Single-residue changes in a minibinder against ribosomal RNA small subunit methyltransferase G

The target is ribosomal RNA small subunit methyltransferase G from Actinomycetota.

Target sequence: MKPLLKQYVAAVRGGPHGLFSRGDLERLDAHALDGAAGADALAERGVRSLVDIGSGGGVPGLPLAIEMPHAHVHLVESQGWKCEFLLACARALDLDSRVTVHQSRAEEAVAVIGRESLDAGVARAVAAPAIVAEYLSPFVRVGGTLLMWSTSAQAADLDPDPGRRRLGLGDVEVIAVESPLRDSAVLIAWPKIAPCDEAIPRRNGVAARKPLK

Starting binder sequence: GIDPDNVKQFAVFPDRKDPSKALVYLFYVEDGKWKAAEKSVPVPNKQEDDLLSASQSPDDKSKAVLTVKRPDGSEQKIEIPISDFKIPDWKIN

Predicted structure:
């Protein structure tokens, strides 16, 4: 594990309560490596800017910032104390020139960051893939990518068109990855092939309560 | 100054400018908003595998305690007055 990624793990281990569960705290090295596992897929797609929604303790966004020194990473988190931690962590790791922390809900951050302005959107363990796709798509430019951490079982259960056309998404790609955290680890990649429907993002919370079909 | 009654959480990082020190953050609430303050703290005989954490002193709310757990299981505690922490020059969007 790279020295800077070890330093991130140490910061989380000694950090505020509530960033990770007790069980996850025992496996922080595995969580950091799991987050970092997306870096090659993003780099191969030429990603130089990305948003991470619901980052919590900073996975995958901070591991990705460490592994992708040429990328700018936007961290979107609604809880103030988590935002303060994320920025303190980025500063302590000398990442603050390439990491921006937004205290916001994902729906509201689209206007601040810029609609369809980024190369990629990422998320891990936030919600079901269809819901996450709705949160991420309005951030991502045509020609960009949504990337989600998942399992082969969850990927096999994907609805072929769970509102995908309204989100401007093409055919899903399932990328197998090595992860110390999860058996059968995959990344679910959706190419952004067209603009997102003007109604997206919907009002706060609607994506989760009434997922697109 | 930081009101010790408003301090809620801590984080500890290696100090990248000086490997013999730890960079301690505290997180507090002022006027309904979360804020952070920092202090770089010397750690005697600091080791790479030390486990570092921080908390408010249970005996004196005006002090933070940096706990250093050594690889052999021994512990050292270092007290830091909360008045020694400074607010960093940064912004959350």
């Amino acid at each position: 594990m790279k020295p800077l990624l070890k330093q991130y793990v140490a910061a989380v281990r000694g950090g505020p309560h509530g960033l990770f569960s007790r069980g996850d705290l025992e496996r922080l090295d595995a969580h950091a490596l799991d987050g970092a596992a997306g870096a090659d897929a993003l780099a191969e797609r030429g990603v130089r800017s990305l948003v991470d929604i619901g980052s919590g303790g900073g996975v995958p966004g901070l591991p990705l910032a460490i592994e992708m020194p040429h990328a700018h990473v936007h961290l979107v988190e609604s809880q103030g104390w988590k935002c303060e931690f994320l920025l303190a962590c980025a500063r302590a790791l000398d990442l603050d020139s390439r990491v921006t922390v937004h205290q916001s809900r994902a729906e509201e951050a689209v206007a601040v960051i810029g609609r369809e302005s980024l190369d990629a959107g990422v998320a891990r363990a936030v919600a079901a893939p269809a819901i996450v796709a709705e949160y991420l798509s309005p951030f991502v430019r045509v020609g960009g990518t949504l990337l989600m951490w998942s399992t082969s079982a969850q990927a096999a259960d994907l609805d072929p068109d769970p509102g995908r056309r309204r989100l401007g998404l093409g055919d899903v790609e399932v990328i197998a990855v090595e992860s110390p955290l999860r058996d059968s680890a995959v990344l679910i990649a959706w190419p952004k092939i067209a603009p997102c429907d003007e109604a997206i993002p919907r009002r706060n919370g609607v994506a989760a309560r009434k997922p697109l079909k | 100054g930081i009101d010790p009654d408003n301090v809620k959480q801590f984080a500890v990082f290696p100090d990248r400018k000086d490997p013999s020190k730890a960079l301690v953050y505290l997180f507090y609430v002022e006027d309904g908003k979360w804020k952070a303050a920092e202090k770089s703290v010397p750690v005697p005989n600091k080791q790479e595998d030390d486990l570092l954490s921080a908390s408010q002193s249970p005996d004196d709310k005006s002090k933070a305690v940096l706990t250093v757990k050594r690889p052999d299981g021994s512990e050292q505690k270092i007290e830091i007055p909360i008045s020694d922490f400074k607010i960093p020059d940064w912004k959350i969007n």

All structures and outcomes described here are computed predictions of the interface, and none is a laboratory measurement.

Trial 1. Variant F13K, assessed against the target, shows a large loss in predicted affinity relative to the starting design. Binder F13, on the first strand, lies against target A11, F85, A88, C89 and A92, a nonpolar patch formed by helical residues. With lysine there, the binder can no longer be placed on the target with confidence. A flexible, charged side chain is probably a poor substitute for an aromatic ring on a patch that offers nothing to offset the charge. The starting design remains the current lead.

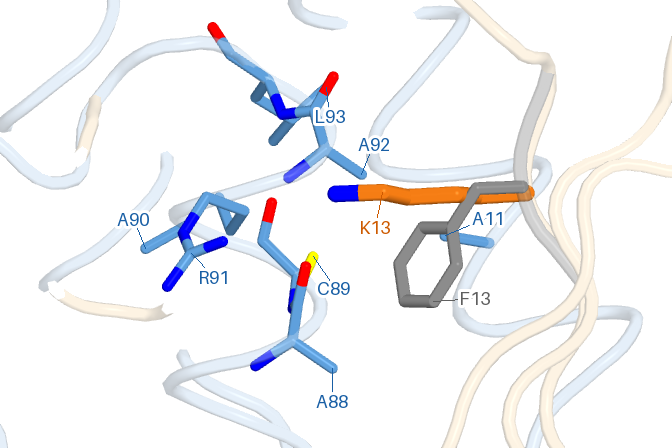
F13K overlaid on the earlier design's pose, with the old side chain in gray, the new one in orange and target residues, including A11, A88, C89 and A92, in blue. Dashes in these pictures mark polar contacts in a single prediction; some don't hold up in repeat predictions, and the text doesn't count them.

Trial 2. The Y25K variant is predicted to bind the target much more weakly than the current lead. Binder Y25, on the second strand, rests on target A88, whereas the lysine variant has no reliable binding mode. The tyrosine ring may help cover the nonpolar helix face or support neighboring binder side chains, since its modest direct contact hardly accounts for so large a loss. Tyrosine is retained.

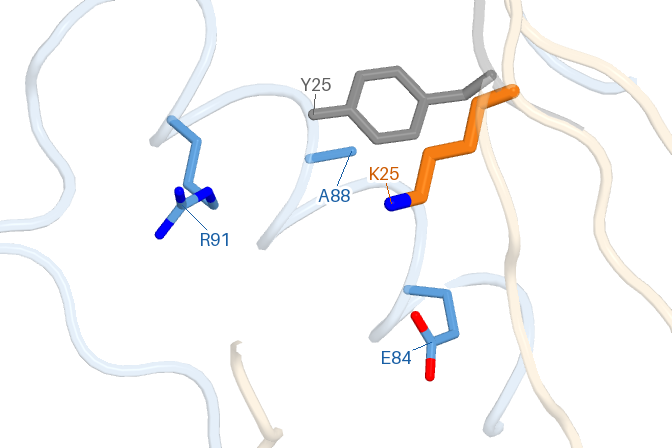
Y25K with target E84, A88 and R91.

Trial 3. Predicted binding with A11R worsens. Binder A11, on the first strand, touches target F85. Arginine keeps that contact and reaches target G15, and binder I92 gains target L87. However, binder Q9 loses its hydrogen bond to the backbone of target H17, binder F13 separates from target F85, and binder F27 from target P16. The long, charged side chain appears to unsettle its neighbors in a largely nonpolar region, and the change is dropped.

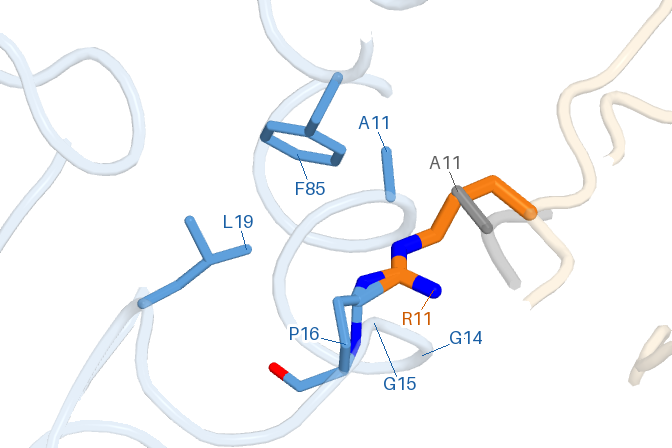
Binder change A11R with target A11, G14, G15, P16, L19 and F85.

Trial 4. F27V is classed as strongly affinity-reducing in the prediction. Binder F27, on the second strand, spans target P16 in a loop and target E84, F85 and A88 in a helix. The valine variant yields no dependable arrangement of the complex. Valine is also hydrophobic, so the result suggests that this site needs the reach and flat shape of the ring as well. The current lead is unchanged.

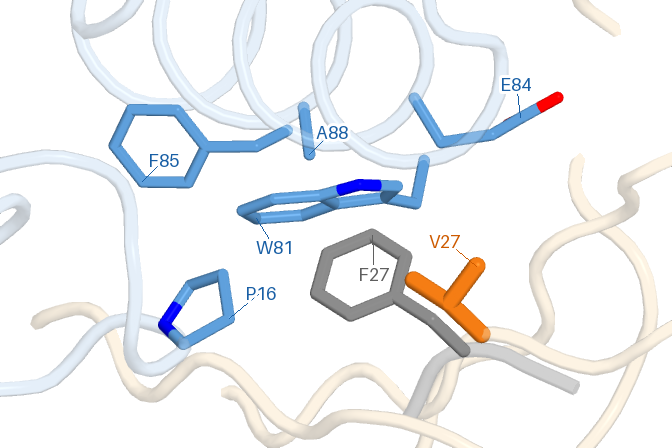
F27V with target P16, W81, E84, F85 and A88.

Trial 5. Variant F27G gives a large loss in computed affinity. Glycine removes the side chain that meets target P16, E84, F85 and A88, and the position of the binder again becomes uncertain. As with valine, lost packing is the likely cause, perhaps compounded by the tendency of glycine to destabilize a strand. The change is discarded.

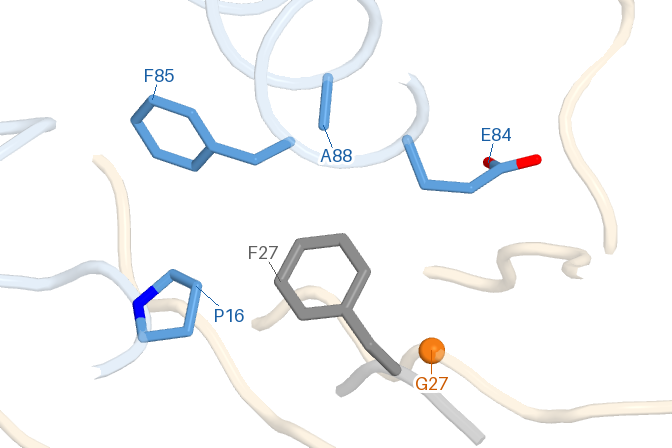
F27G with target P16, E84, F85 and A88.

Trial 6. The K46L variant is expected to bind the target better. Binder position 46 lies in a loop, and neither lysine nor leucine makes a persistent contact with the target. The contacts therefore do not explain the gain, although an indirect effect on the conformation of the binder is possible. K46L is carried forward in the current lead.

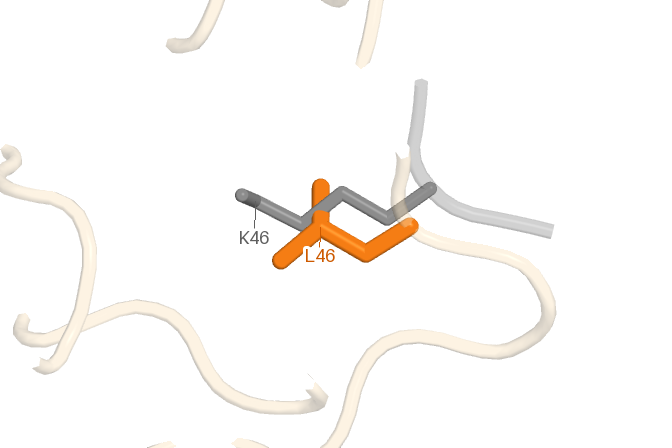
K46L, with no target residue near enough to be drawn.

Trial 7. Modelled binding with E38D worsens. Binder E38, on the third strand, grazes target R91, while the shorter aspartate has no lasting contact with the target. Binder R16 gains target A92, but binder F27 loses target A88. Because the negative charge is conserved, the loss may reflect a carboxylate held too far from the target arginine to interact usefully. Glutamate is kept.

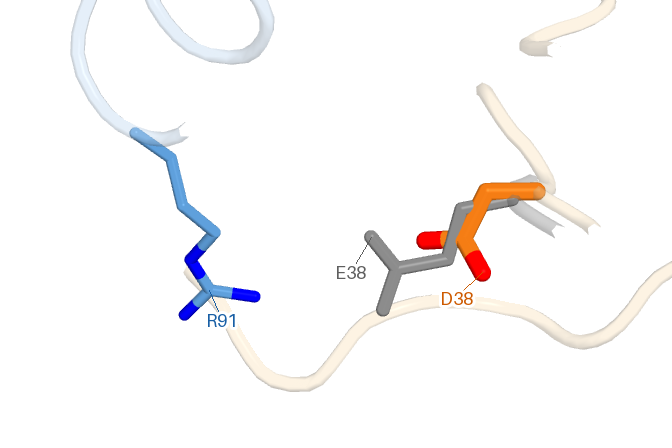
E38D with target R91.

Trial 8. The prediction marks F27E as strongly affinity-reducing. The packing of binder F27 against target P16, E84, F85 and A88 gives way to a complex with no well-defined geometry. Like valine and glycine, glutamate lacks the ring. It would also bring a negative charge onto a mostly nonpolar surface beside target E84, which probably adds to the penalty. The change is not adopted.

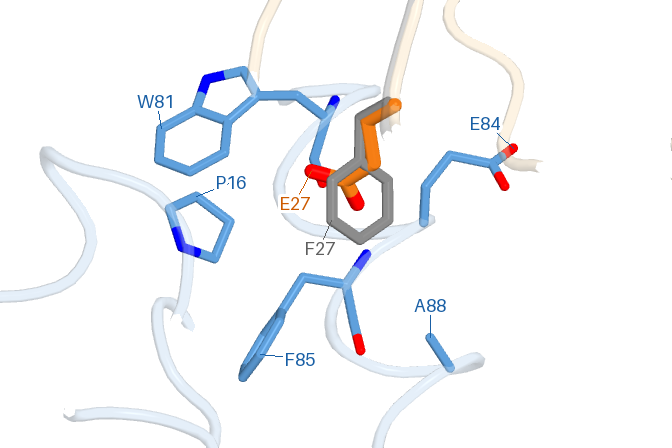
F27E overlaid on the earlier design's pose, with target P16, W81, E84, F85 and A88.

Trial 9. Variant F10L, compared with the current lead, shows a large loss in predicted affinity. At this first-strand position of the binder, phenylalanine and leucine alike only brush target G14, G15 and P16. Binder V12 gains a backbone-to-backbone hydrogen bond with target G14, and binder A11 loses target F85. These small shifts do not readily explain the size of the loss. F10 may instead matter for the shape of the binder's own sheet, and it stays in place.

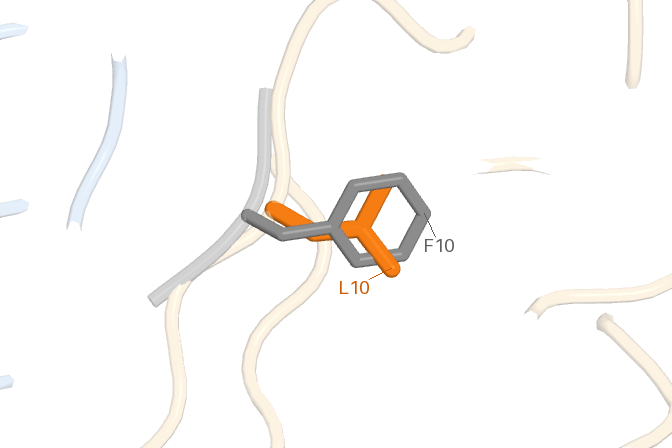
F10L, with no target residue within drawing range.

Trial 10. The W34V variant is predicted to bind the target far less well. Binder W34, on the third strand, covers target G80 and W81 at the start of a helix. Valine reaches only W81, and binder F27 also loses its contact with target A88. The broad indole probably suits the flat surface exposed at a glycine, which a small, branched side chain cannot cover. Tryptophan is retained.

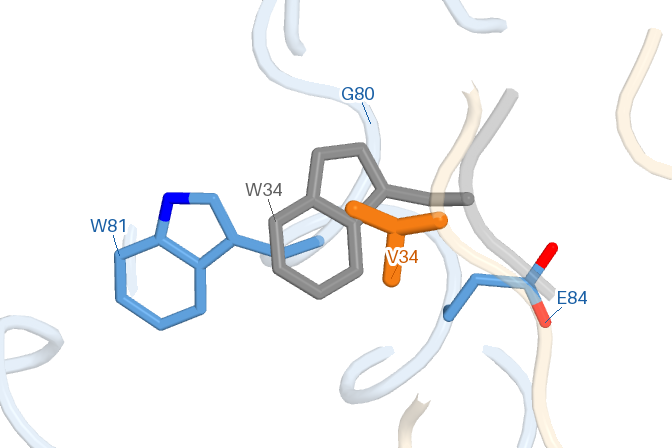
W34V with target G80, W81 and E84.

Trial 11. Computed binding with D89M worsens. Binder D89, in the C-terminal loop, makes only marginal contact with target R91. The methionine variant forms a backbone hydrogen bond to that arginine, and binder V12 gains a backbone hydrogen bond with target G14. The added bonds do not explain a loss, though one possibility is that removing a negative charge near the arginine costs more than they supply. The change is set aside.

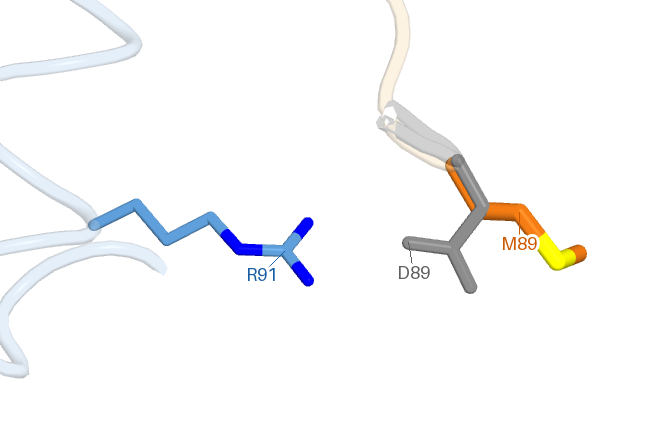
D89M with target R91.

Trial 12. R16E is classed as strongly affinity-reducing in the model. In the current lead, binder R16 extends from a loop to lie along target L4, L93 and D94, forming a salt bridge with D94. Glutamate loses these interactions and merely skims target Q7 and A92. The charge reversal probably turns attraction to the aspartate into repulsion, while the shorter chain gives up packing against the leucines. Arginine is kept.

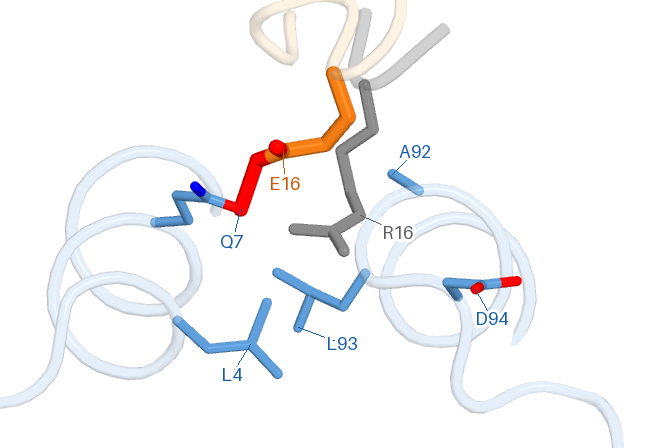
R16E with target L4, Q7, A92, L93 and D94.

Trial 13. Variant F13Y shows a large loss in modelled affinity. Binder F13 sits against target A11, A88, C89 and A92 in the current lead, and adding a hydroxyl is enough to leave the binder without a trustworthy placement. The site is probably too snug and too nonpolar for the extra polar group, which agrees with the result for lysine. The current lead stands.

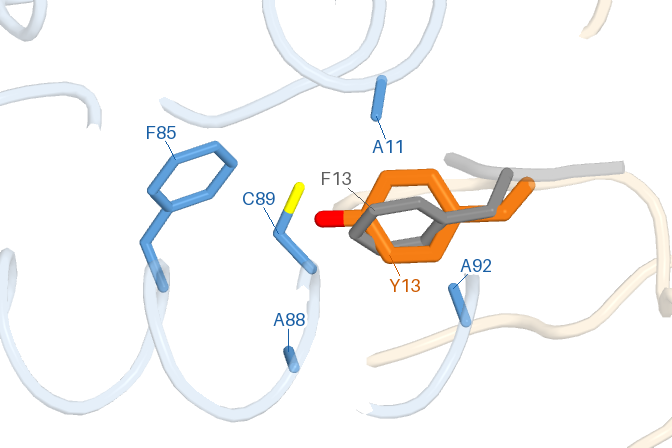
F13Y with target A11, F85, A88, C89 and A92.

Trial 14. The F13R variant is expected to bind the target much more weakly. Arginine replaces the ring that meets target A11, A88, C89 and A92, and no reliable complex emerges. Taken together, lysine, tyrosine and arginine suggest that this patch tolerates polar groups poorly, whether or not they are charged. Binder F13 is again retained.

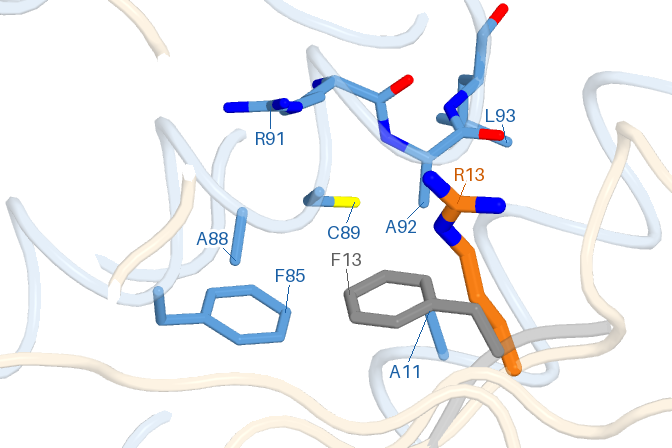
F13R overlaid on the earlier design's pose, with target residues including A11, F85, A88, C89 and A92.

Trial 15. Predicted binding with F27Y worsens sharply. Tyrosine preserves the ring that lies on target P16, E84, F85 and A88, yet the binding mode becomes uncertain. The hydroxyl may crowd the target or be buried without a hydrogen-bonding partner. Alongside valine, glycine and glutamate, this points to a site closely matched to both the size and the nonpolar character of phenylalanine. The change is dropped.

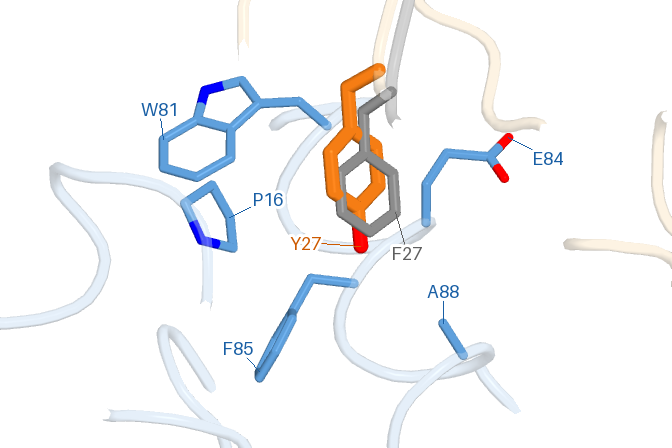
F27Y with target P16, W81, E84, F85 and A88.

Trial 16. The prediction marks E38Q as affinity-reducing. The light contact between binder E38 and target R91 disappears, and binder F27 loses target A88, just as with aspartate. Glutamine keeps the length without the charge, and aspartate keeps the charge without the length, so both properties appear to matter near the target arginine. Glutamate remains.

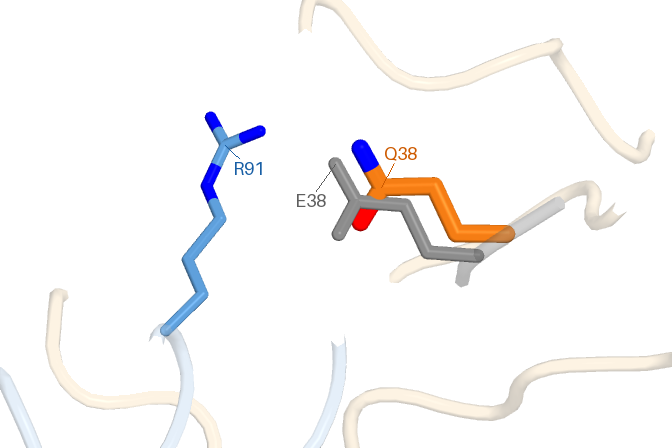
E38Q with target R91.

Trial 17. Variant P88V, assessed against the target, shows a gain in predicted affinity. Binder position 88, in the C-terminal loop, only grazes target R91 as either proline or valine. The differences arise elsewhere: binder E38 forms a salt bridge with target R91 and binder I92 gains target L87, while binder A36 loses target E84. Releasing the backbone constraint of proline may let the loop and nearby side chains settle better against the helix. The current lead now carries K46L+P88V.

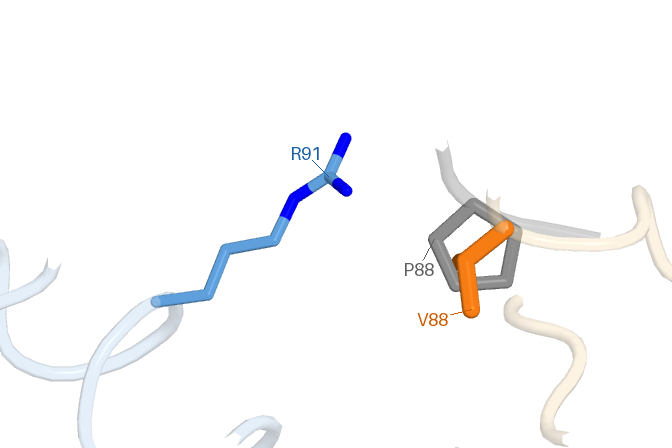
P88V with target R91.

Trial 18. The A11L variant is predicted to bind the target better. Where binder A11 touches only target F85, leucine also reaches target A11 and P16. Binder F13 meanwhile exchanges target A88 for target L93. Leucine probably fills nonpolar space that alanine leaves open, without the length and charge that arginine brings to the same position. The change is carried forward.

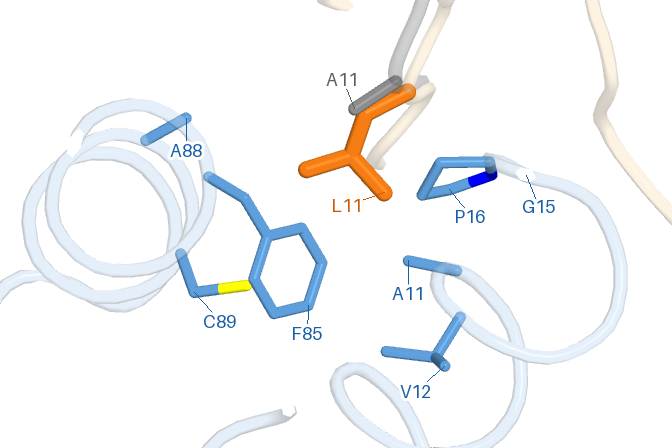
Binder change A11L with target residues including A11, V12, P16 and F85.

The best design overall is A11L+K46L+P88V. It is predicted to bind far better than the starting design, and its interface is modelled with confidence.

Final binder sequence: GIDPDNVKQFLVFPDRKDPSKALVYLFYVEDGKWKAAEKSVPVPNLQEDDLLSASQSPDDKSKAVLTVKRPDGSEQKIEIPISDFKIVDWKIN

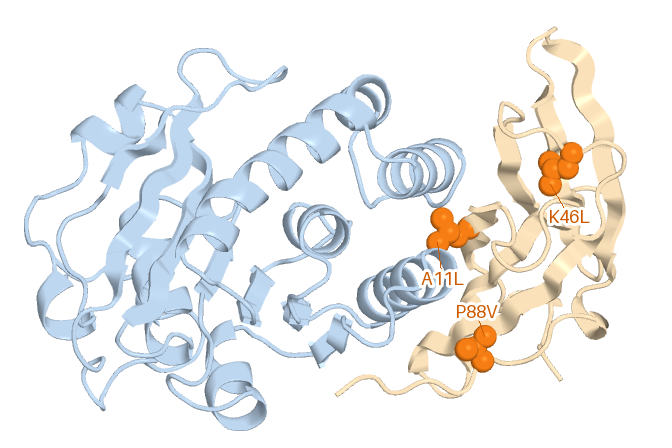
The whole final complex, with the target in pale blue, the binder in pale orange and the side chains changed by A11L+K46L+P88V as orange spheres.

The predictions favor a binder that lays a hydrophobic sheet face over target A11, P16, F85, A88, C89 and A92. Binder positions 13 and 27 call for phenylalanine, with even tyrosine causing a large predicted loss. Position 11 does best with leucine among the residues tried, and the aromatic side chains of binder Y25 and W34 are favored over target A88 and over target G80 and W81, respectively.

Around this core, the predictions favor complementary charges with enough reach: binder R16 near target D94, although the final model shows packing there without the salt bridge, and binder E38 paired with target R91. They also prefer binder F10, L46, V88 and D89, despite little or no direct contact. Binder Q9 hydrogen-bonds to the backbone of target H17, binder W90 and I92 lie on the helix around target E84 and L87, and the backbone of binder N93 pairs with target V101 and Q103, but no trial tests these positions. The changes to avoid are charged or polar groups in the nonpolar core, smaller replacements for the aromatic residues, an acid facing target D94, and shortened or neutralized acids near target R91.